# Side-chain substitutions in a minibinder against a DUF3168 domain-containing protein

The target is a DUF3168 domain-containing protein.

Target sequence: MQTDIFLQKALVDEVKDVLKGYTTLNNGEPVKFNVYPQNLPAKKGKNDEDQFPYVLVCLDEEVIQEEEGDNICSIYFLVGLNDKNENRQGHFDVANVLNLISERFLKKRLIADRFRIQLPVSKKFQEDDTWPKFFGGMTTLWAVNKPMIKETEYD

Starting binder: MSEEERREAKRKLIRKVAKSLDPEDHENKKKAFKNSSDSHESAEAFLQILRYLYVLALIKYTFN

Computed backbone of the complex, before any changes:
Amino acid sequence: MQTDIFLQKALVDEVKDVLKGYTTLNNGEPVKFNVYPQNLPAKKGKNDEDQFPYVLVCLDEEVIQEEEGDNICSIYFLVGLNDKNENRQGHFDVANVLNLISERFLKKRLIADRFRIQLPVSKKFQEDDTWPKFFGGMTTLWAVNKPMIKETEYD
Amino acid sequence: MSEEERREAKRKLIRKVAKSLDPEDHENKKKAFKNSSDSHESAEAFLQILRYLYVLALIKYTFN
Repeated sequence: MQTDIFLQKALVDEVKDVLKGYTTLNNGEPVKFNVYPQNLPAKKGKNDEDQFPYVLVCLDEEVIQEEEGDNICSIYFLVGLNDKNENRQGHFDVANVLNLISERFLKKRLIADRFRIQLPVSKKFQEDDTWPKFFGGMTTLWAVNKPMIKETEYD
Repeated sequence: MSEEERREAKRKLIRKVAKSLDPEDHENKKKAFKNSSDSHESAEAFLQILRYLYVLALIKYTFN
């Protein structure tokens, strides 16, 4: 399995664990998050409500060192909610979900025993009113530690 | 050593992604997000907005 794909898969699993049993702040309701790698699945007809709520875990870019350096991989997280409460405050849960995910990563630091989160972590919330859909995102960097860090003088 | 190699890898990543930045496209993506009623269009537009802003933050963090 390629390193970046394995990172993405490990992060999908981590996000599923973080959000297991999530209860919304805005509505006090239990919800089950769909966690998708890269893309939303194809819609079935015109209705997209089955896709919400979701977190996308997206590969963006990787720099591979040719000889011995660490690779750095950028991963984006995109949260999408469908909150039909007329108070239009669905962003509470966008923020809470992103905070739960970032807190897990910053406490754990090392994912799957090999991927180390790097600073900075950046969050962005939408500025426009798109009720009943609410979005937010987070960007992260990950160092991939190689199994053999340094060569000795003899083999 | 390994820390310096990691810094250089970050700079390389930032330079690579920075070549794709387009301020005009960024403004268009913001408009598309505001006006979109389709979930796939909304997700794609917001992801591109996020990427743009993150690269700017990386530039500031790395070179300041």

Every structure and binding outcome here comes from computation rather than experiment.

## Lysine in place of Ser39

With lysine in place of the binder's Ser39, predicted binding strength shrinks. Neither this candidate nor the starting design can be placed reliably on the target, so contacts cannot explain the drop. The starting design remains the template, the best design so far and the basis for the next candidate.

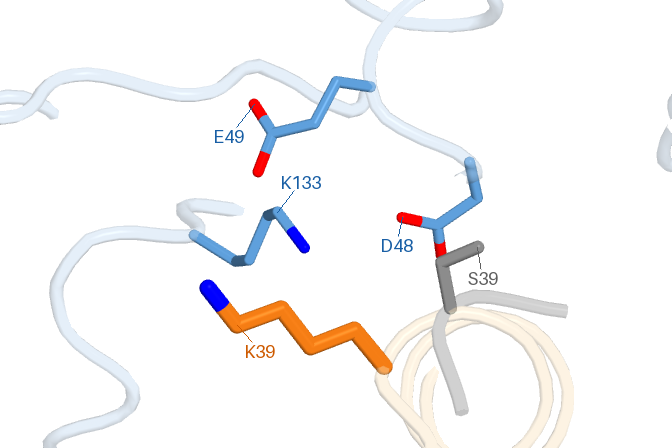
Lysine (orange) in place of Ser39 (gray) near target Asp48, Glu49 and Lys133 (blue), with the old binder laid onto the new pose. These views use one predicted model apiece and draw its polar contacts as dashes; some don't hold up in repeat predictions, and the text doesn't count them.

## Glutamate in place of Lys10

Following the substitution of glutamate for Lys10, the binder is predicted to bind more weakly. The charge is reversed, but the binding geometry stays uncertain and offers no explanation. The template keeps lysine.

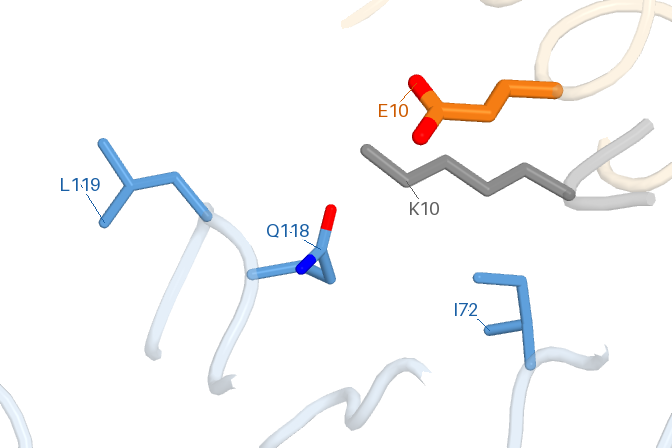
Glutamate in place of Lys10, with target Ile72, Gln118 and Leu119.

## Isoleucine in place of Lys10

Isoleucine in place of Lys10 helps predicted binding. The binder now takes up a defined position, with this first-helix residue against target Ile72, Gln118 and Leu141. That largely nonpolar patch probably suits a branched hydrocarbon better than either charged side chain. This candidate becomes the template.

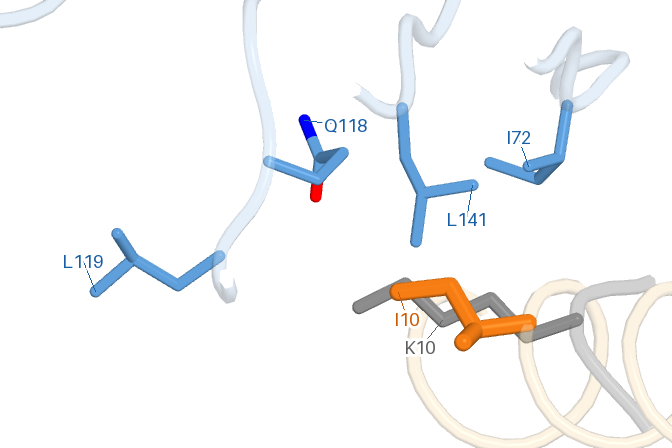
Isoleucine in place of Lys10, with target Ile72, Gln118, Leu119 and Leu141.

## Serine in place of Ala57

With serine in place of Ala57, computed binding strength stays about level. The alanine, on the binder's third helix, has no lasting contact with the target, and serine only grazes target Ser122. Both seem too short to contribute much, and alanine stays.

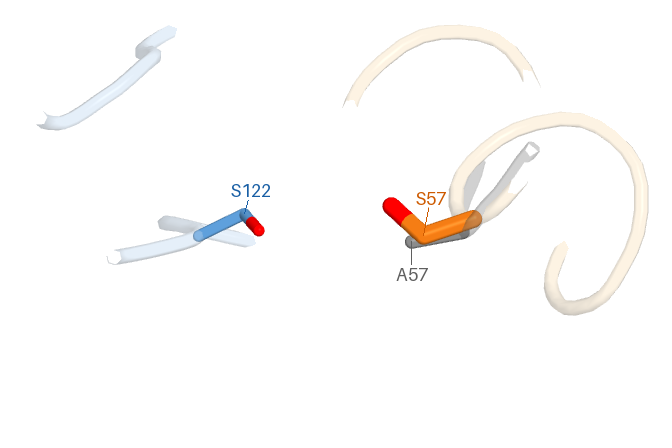
Serine in place of Ala57, with target Ser122.

## Lysine in place of Leu13, aspartate in place of Arg51

Given lysine in place of Leu13 and aspartate in place of Arg51, the binder is expected to bind far more weakly. In the template, Leu13 rests against target Glu61, Glu62, Val63 and Ile72. Binder Arg51 lies against target Tyr76 and forms salt bridges with target Asp60 and Glu61.

The candidate has no dependable placement and is set aside. Aspartate would plausibly be repelled by the acidic pair, and lysine may spoil the leucine's packing, but their effects cannot be separated.

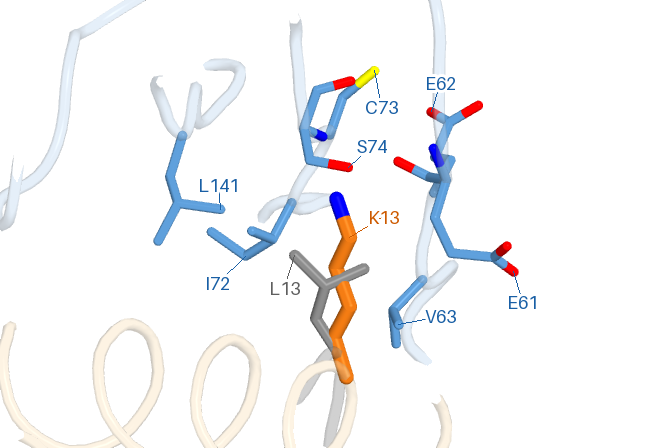
Lysine in place of Leu13, laid onto the template's pose, with target Glu61, Glu62, Val63 and Ile72.

## Proline in place of Ser39

Proline in place of Ser39 hurts modelled binding. At the start of the binder's third helix, serine touches target Phe52 and hydrogen-bonds to target Asp48 and Gln51, with its backbone also bonding to Asp48. Proline has neither a hydroxyl nor a backbone NH, which may explain the loss, though its own contacts are uncertain. Serine is retained.

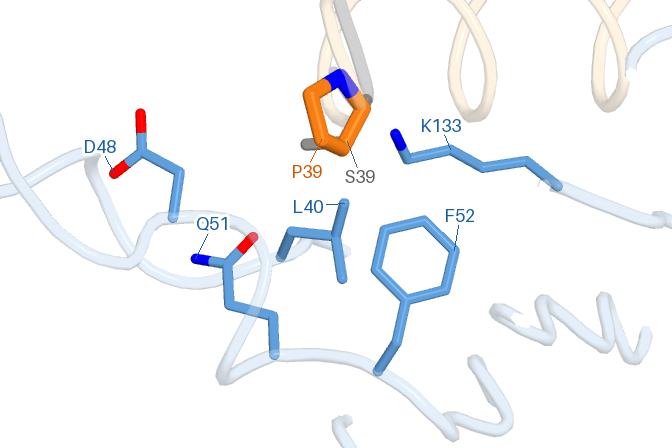
Proline in place of Ser39, with target Asp48, Gln51 and Phe52.

## Aspartate in place of His40

For the candidate with aspartate in place of His40, predicted binding strength falls sharply. Histidine sits against target Leu40 and Lys43 and hydrogen-bonds to the backbone of target Pro41, whereas the candidate finds no clear docking position. Despite the nearby lysine, a short carboxylate apparently cannot replace a ring that both packs and donates hydrogen bonds. The template is unchanged.

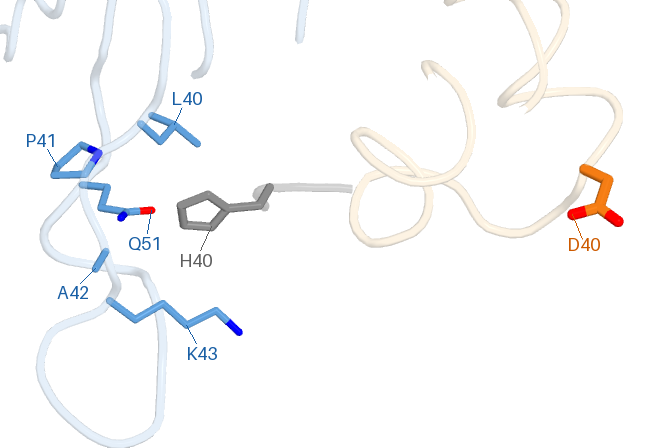
Aspartate in place of His40, laid onto the template's pose, with target Leu40, Pro41 and Lys43.

## Phenylalanine in place of Ile10, arginine in place of Leu47

Once phenylalanine replaces Ile10 and arginine replaces Leu47, the binder is predicted to bind more weakly. The template's Ile10 meets target Ile72, Gln118 and Leu141, while its Leu47 covers target Cys58 and Leu78. The ring may be too bulky, or the charge unwelcome on a nonpolar surface. With two changes and no reliable geometry, neither can be singled out, and neither is kept.

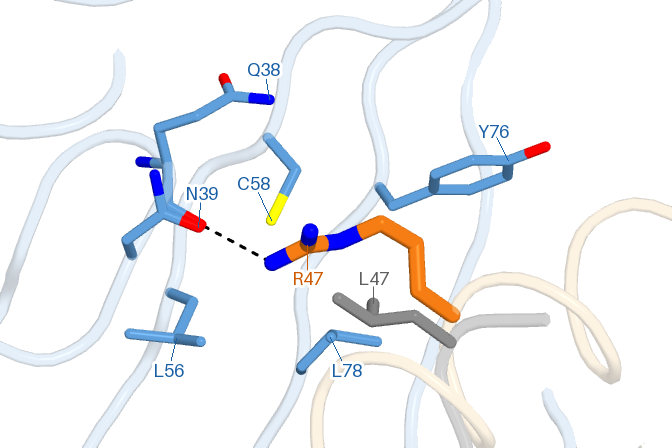
Arginine in place of Leu47, with target Leu56, Cys58, Tyr76 and Leu78.

## Serine in place of Leu50

Serine in place of Leu50 reduces computed binding. Leucine reaches from the third helix to Tyr76, Lys124 and Gly137 on the target's strands. The candidate's position is unresolved, but a side chain as small as serine would probably leave that surface uncovered. Leucine stays.

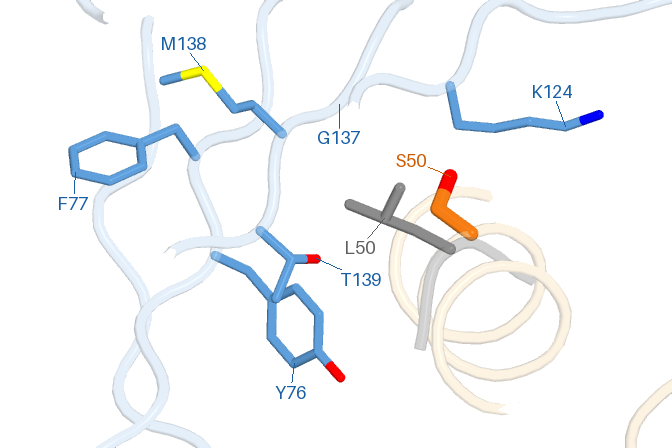
Serine in place of Leu50, with target Tyr76, Lys124 and Gly137.

## Tyrosine in place of Thr62

With tyrosine in place of Thr62, predicted binding strength grows substantially. Threonine, near the binder's C-terminus, makes no consistent target contact. Tyrosine lies against target Leu119 and hydrogen-bonds to its backbone, suggesting that the longer side chain anchors this end of the helix.

Elsewhere, binder Leu13 gains contact with target Leu141, and binder Tyr54 with target Pro120 and Thr140. The binder gives up Ser39's backbone bond to target Asp48 and Leu50's contact with target Tyr76, so neither appears essential. This candidate becomes the template.

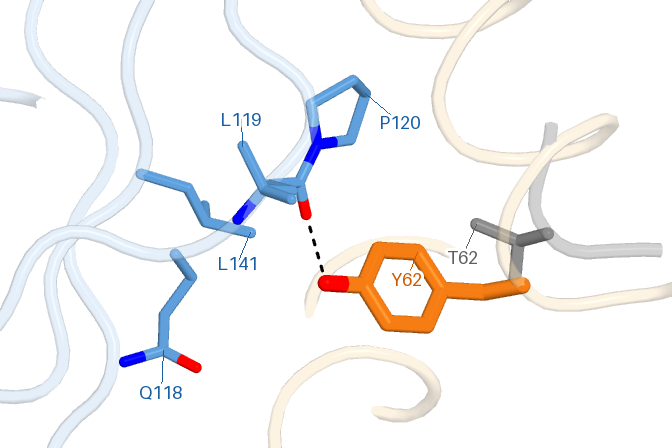
Tyrosine in place of Thr62, with target Gln118, Leu119, Pro120 and Leu141.

## Lysines in place of Ala9 and His40

Following the substitution of lysine for both Ala9 and His40, the binder is expected to bind much more weakly. Its residue 9 still touches target Ile72 but loses Gln65, and other first-helix contacts with target Asp70 and Gln118 disappear.

Binder Lys40 merely brushes target Leu40, where histidine packs against Leu40 and Lys43 and hydrogen-bonds to Gln51 and the Pro41 backbone. That loss echoes the aspartate result, although either lysine could contribute. Both are dropped.

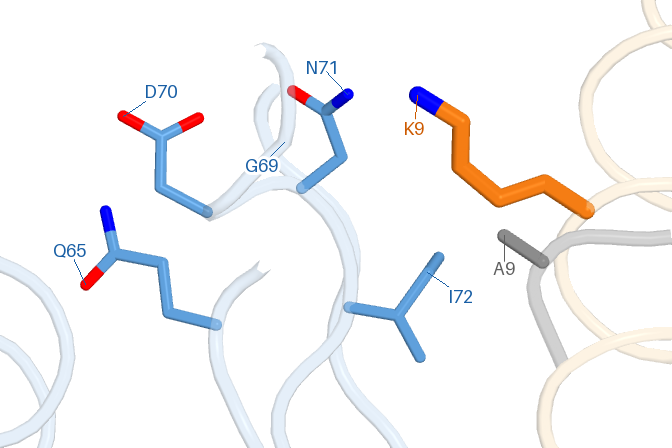
Lysine in place of Ala9, with target Gln65, Asp70 and Ile72.

## Leucine in place of Lys12

Leucine in place of Lys12 neither helps nor hurts predicted binding appreciably. Both side chains lean on target Val63 from the first helix, so lysine's hydrocarbon stem may already supply the useful packing. The template keeps lysine.

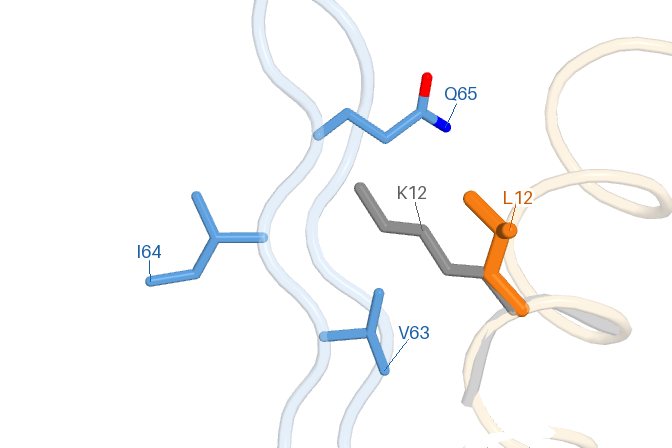
Leucine in place of Lys12, with target Val63, Ile64 and Gln65.

## Glutamine in place of Ser42, leucine in place of Ala57

For the candidate with glutamine in place of Ser42 and leucine in place of Ala57, modelled binding strength grows. Glutamine touches target Phe135, as serine does. Leucine reaches target Pro120, which alanine does not, and binder Leu50 adds a contact with target Thr139.

The new nonpolar contact is a tempting explanation, but neither substitution is tested alone. Both pass into the new template.

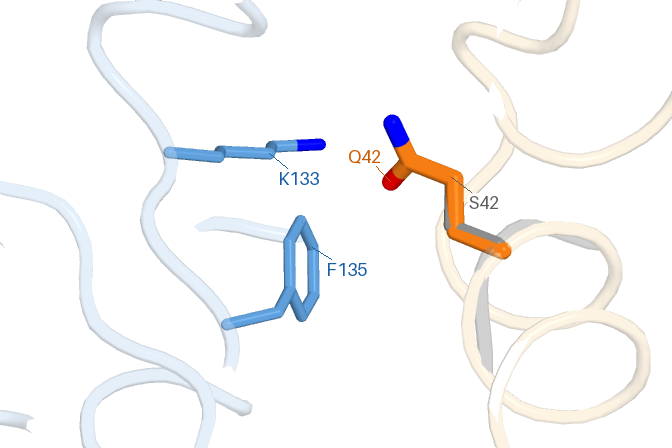
Glutamine in place of Ser42, with target Lys133 and Phe135.

## Histidine in place of Leu50

With histidine in place of Leu50, the binder is predicted to bind about as strongly as before. Histidine keeps leucine's contacts with target Lys124, Gly137 and Thr139, adds Lys123 and Met138, and hydrogen-bonds to Ser122. Other binder residues gain contacts too, although Leu47 parts from target Leu78.

More contacts need not mean a better design: the cost of burying a polar ring may offset them. Together with the serine result, this suggests that the position needs bulk. Leucine is retained.

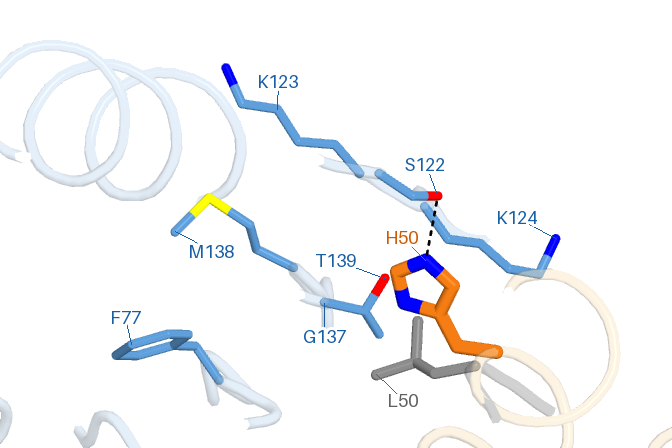
Histidine in place of Leu50, with target Ser122, Lys124, Gly137 and Thr139.

## Arginine in place of Lys34

Arginine in place of Lys34 makes little difference to computed binding. Either residue touches target Asp128 from the binder's second helix, and both are long and positively charged, which likely makes them interchangeable. Binder His40 loses its hydrogen bond to target Gln51 without evident cost. The template stands.

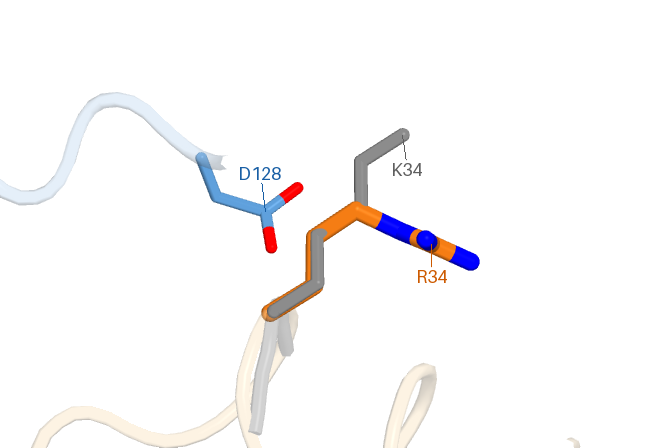
Arginine in place of Lys34, with target Asp128.

## Glutamine in place of His40, aspartate in place of Leu57

With glutamine in place of His40 and aspartate in place of Leu57, predicted binding strength declines. Glutamine hydrogen-bonds to the backbone of target Leu40 but lacks histidine's packing against Leu40 and Lys43 and its bond to Gln51. Aspartate trades leucine's contact with target Pro120 for a hydrogen bond to Ser122 and a salt bridge with Lys124.

Binder Leu13, Phe46 and Tyr54 also lose some packing, while Leu50 regains target Tyr76. The new polar bonds seem not to repay the lost packing, though the blame cannot be divided. Neither substitution is carried forward.

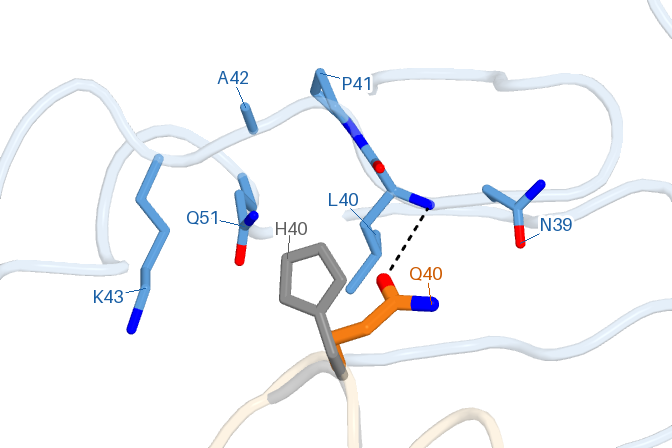
Glutamine in place of His40, with target Leu40, Pro41, Lys43 and Gln51.

## Arginine in place of Leu58

After arginine replaces Leu58, the binder is expected to bind more weakly. Leucine, on the third helix, nestles against target Pro120 and Leu141. Arginine keeps the Leu141 contact but leaves Pro120, hydrogen-bonding instead to target Ser74 and the Thr140 backbone.

Binder Leu13 gains contacts, while Arg6, Ile10 and Leu50 lose some. Placing a charge on this nonpolar patch probably costs more than the hydrogen bonds return, and leucine stays.

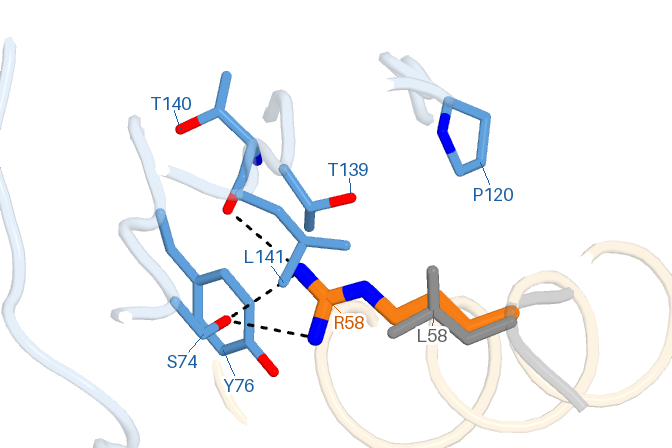
Arginine in place of Leu58, with target Ser74, Pro120, Thr140 and Leu141.

## Ile10, Gln42, Leu57 and Tyr62 together

The best design overall has isoleucine in place of Lys10, glutamine in place of Ser42, leucine in place of Ala57 and tyrosine in place of Thr62. Its predicted binding is far better than the starting design's, and its interface is modelled with confidence.

Final binder: MSEEERREAIRKLIRKVAKSLDPEDHENKKKAFKNSSDSHEQAEAFLQILRYLYVLLLIKYYFN

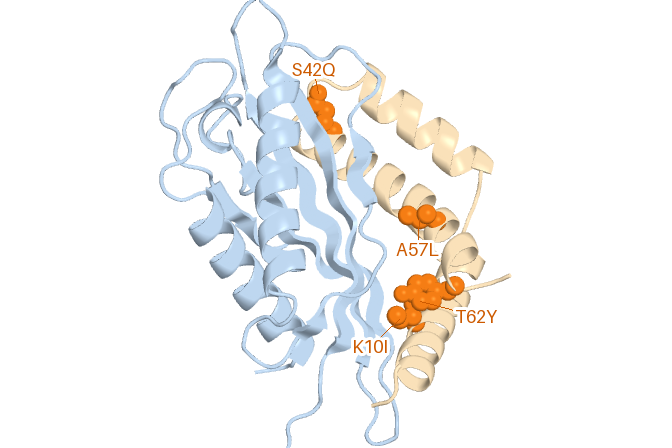
The whole final complex, with the target pale blue, the binder pale orange and the side chains that differ from the start as orange spheres.

## What this target wants from a binder

The predictions favor nonpolar coverage of the target's Ile72, Leu119, Pro120 and Leu141. The binder supplies it with Ile10 and Leu13 on its first helix and Tyr54, Leu57, Leu58 and Tyr61 on its third, while Tyr54 and Tyr62 hydrogen-bond to the target backbone. Isoleucine at 10, leucine at 58 and tyrosine at 62 have direct support from single substitutions.

Earlier in the third helix, the models favor serine at 39, histidine at 40 and a sizeable residue, leucine or histidine, at 50. Binder Leu47 suits target Cys58 and Leu78, and binder Arg51 complements target Asp60 and Glu61, though both are varied only alongside other changes. Binder Phe33 and Phe46 add aromatic packing that goes untested, while positions 12 and 34 tolerate the alternatives tried.

The predictions argue against charge at binder position 10, arginine at 58, lysine or proline at 39, serine at 50, and replacing His40, above all with a charged residue. They also caution against giving up existing packing for new hydrogen bonds or salt bridges.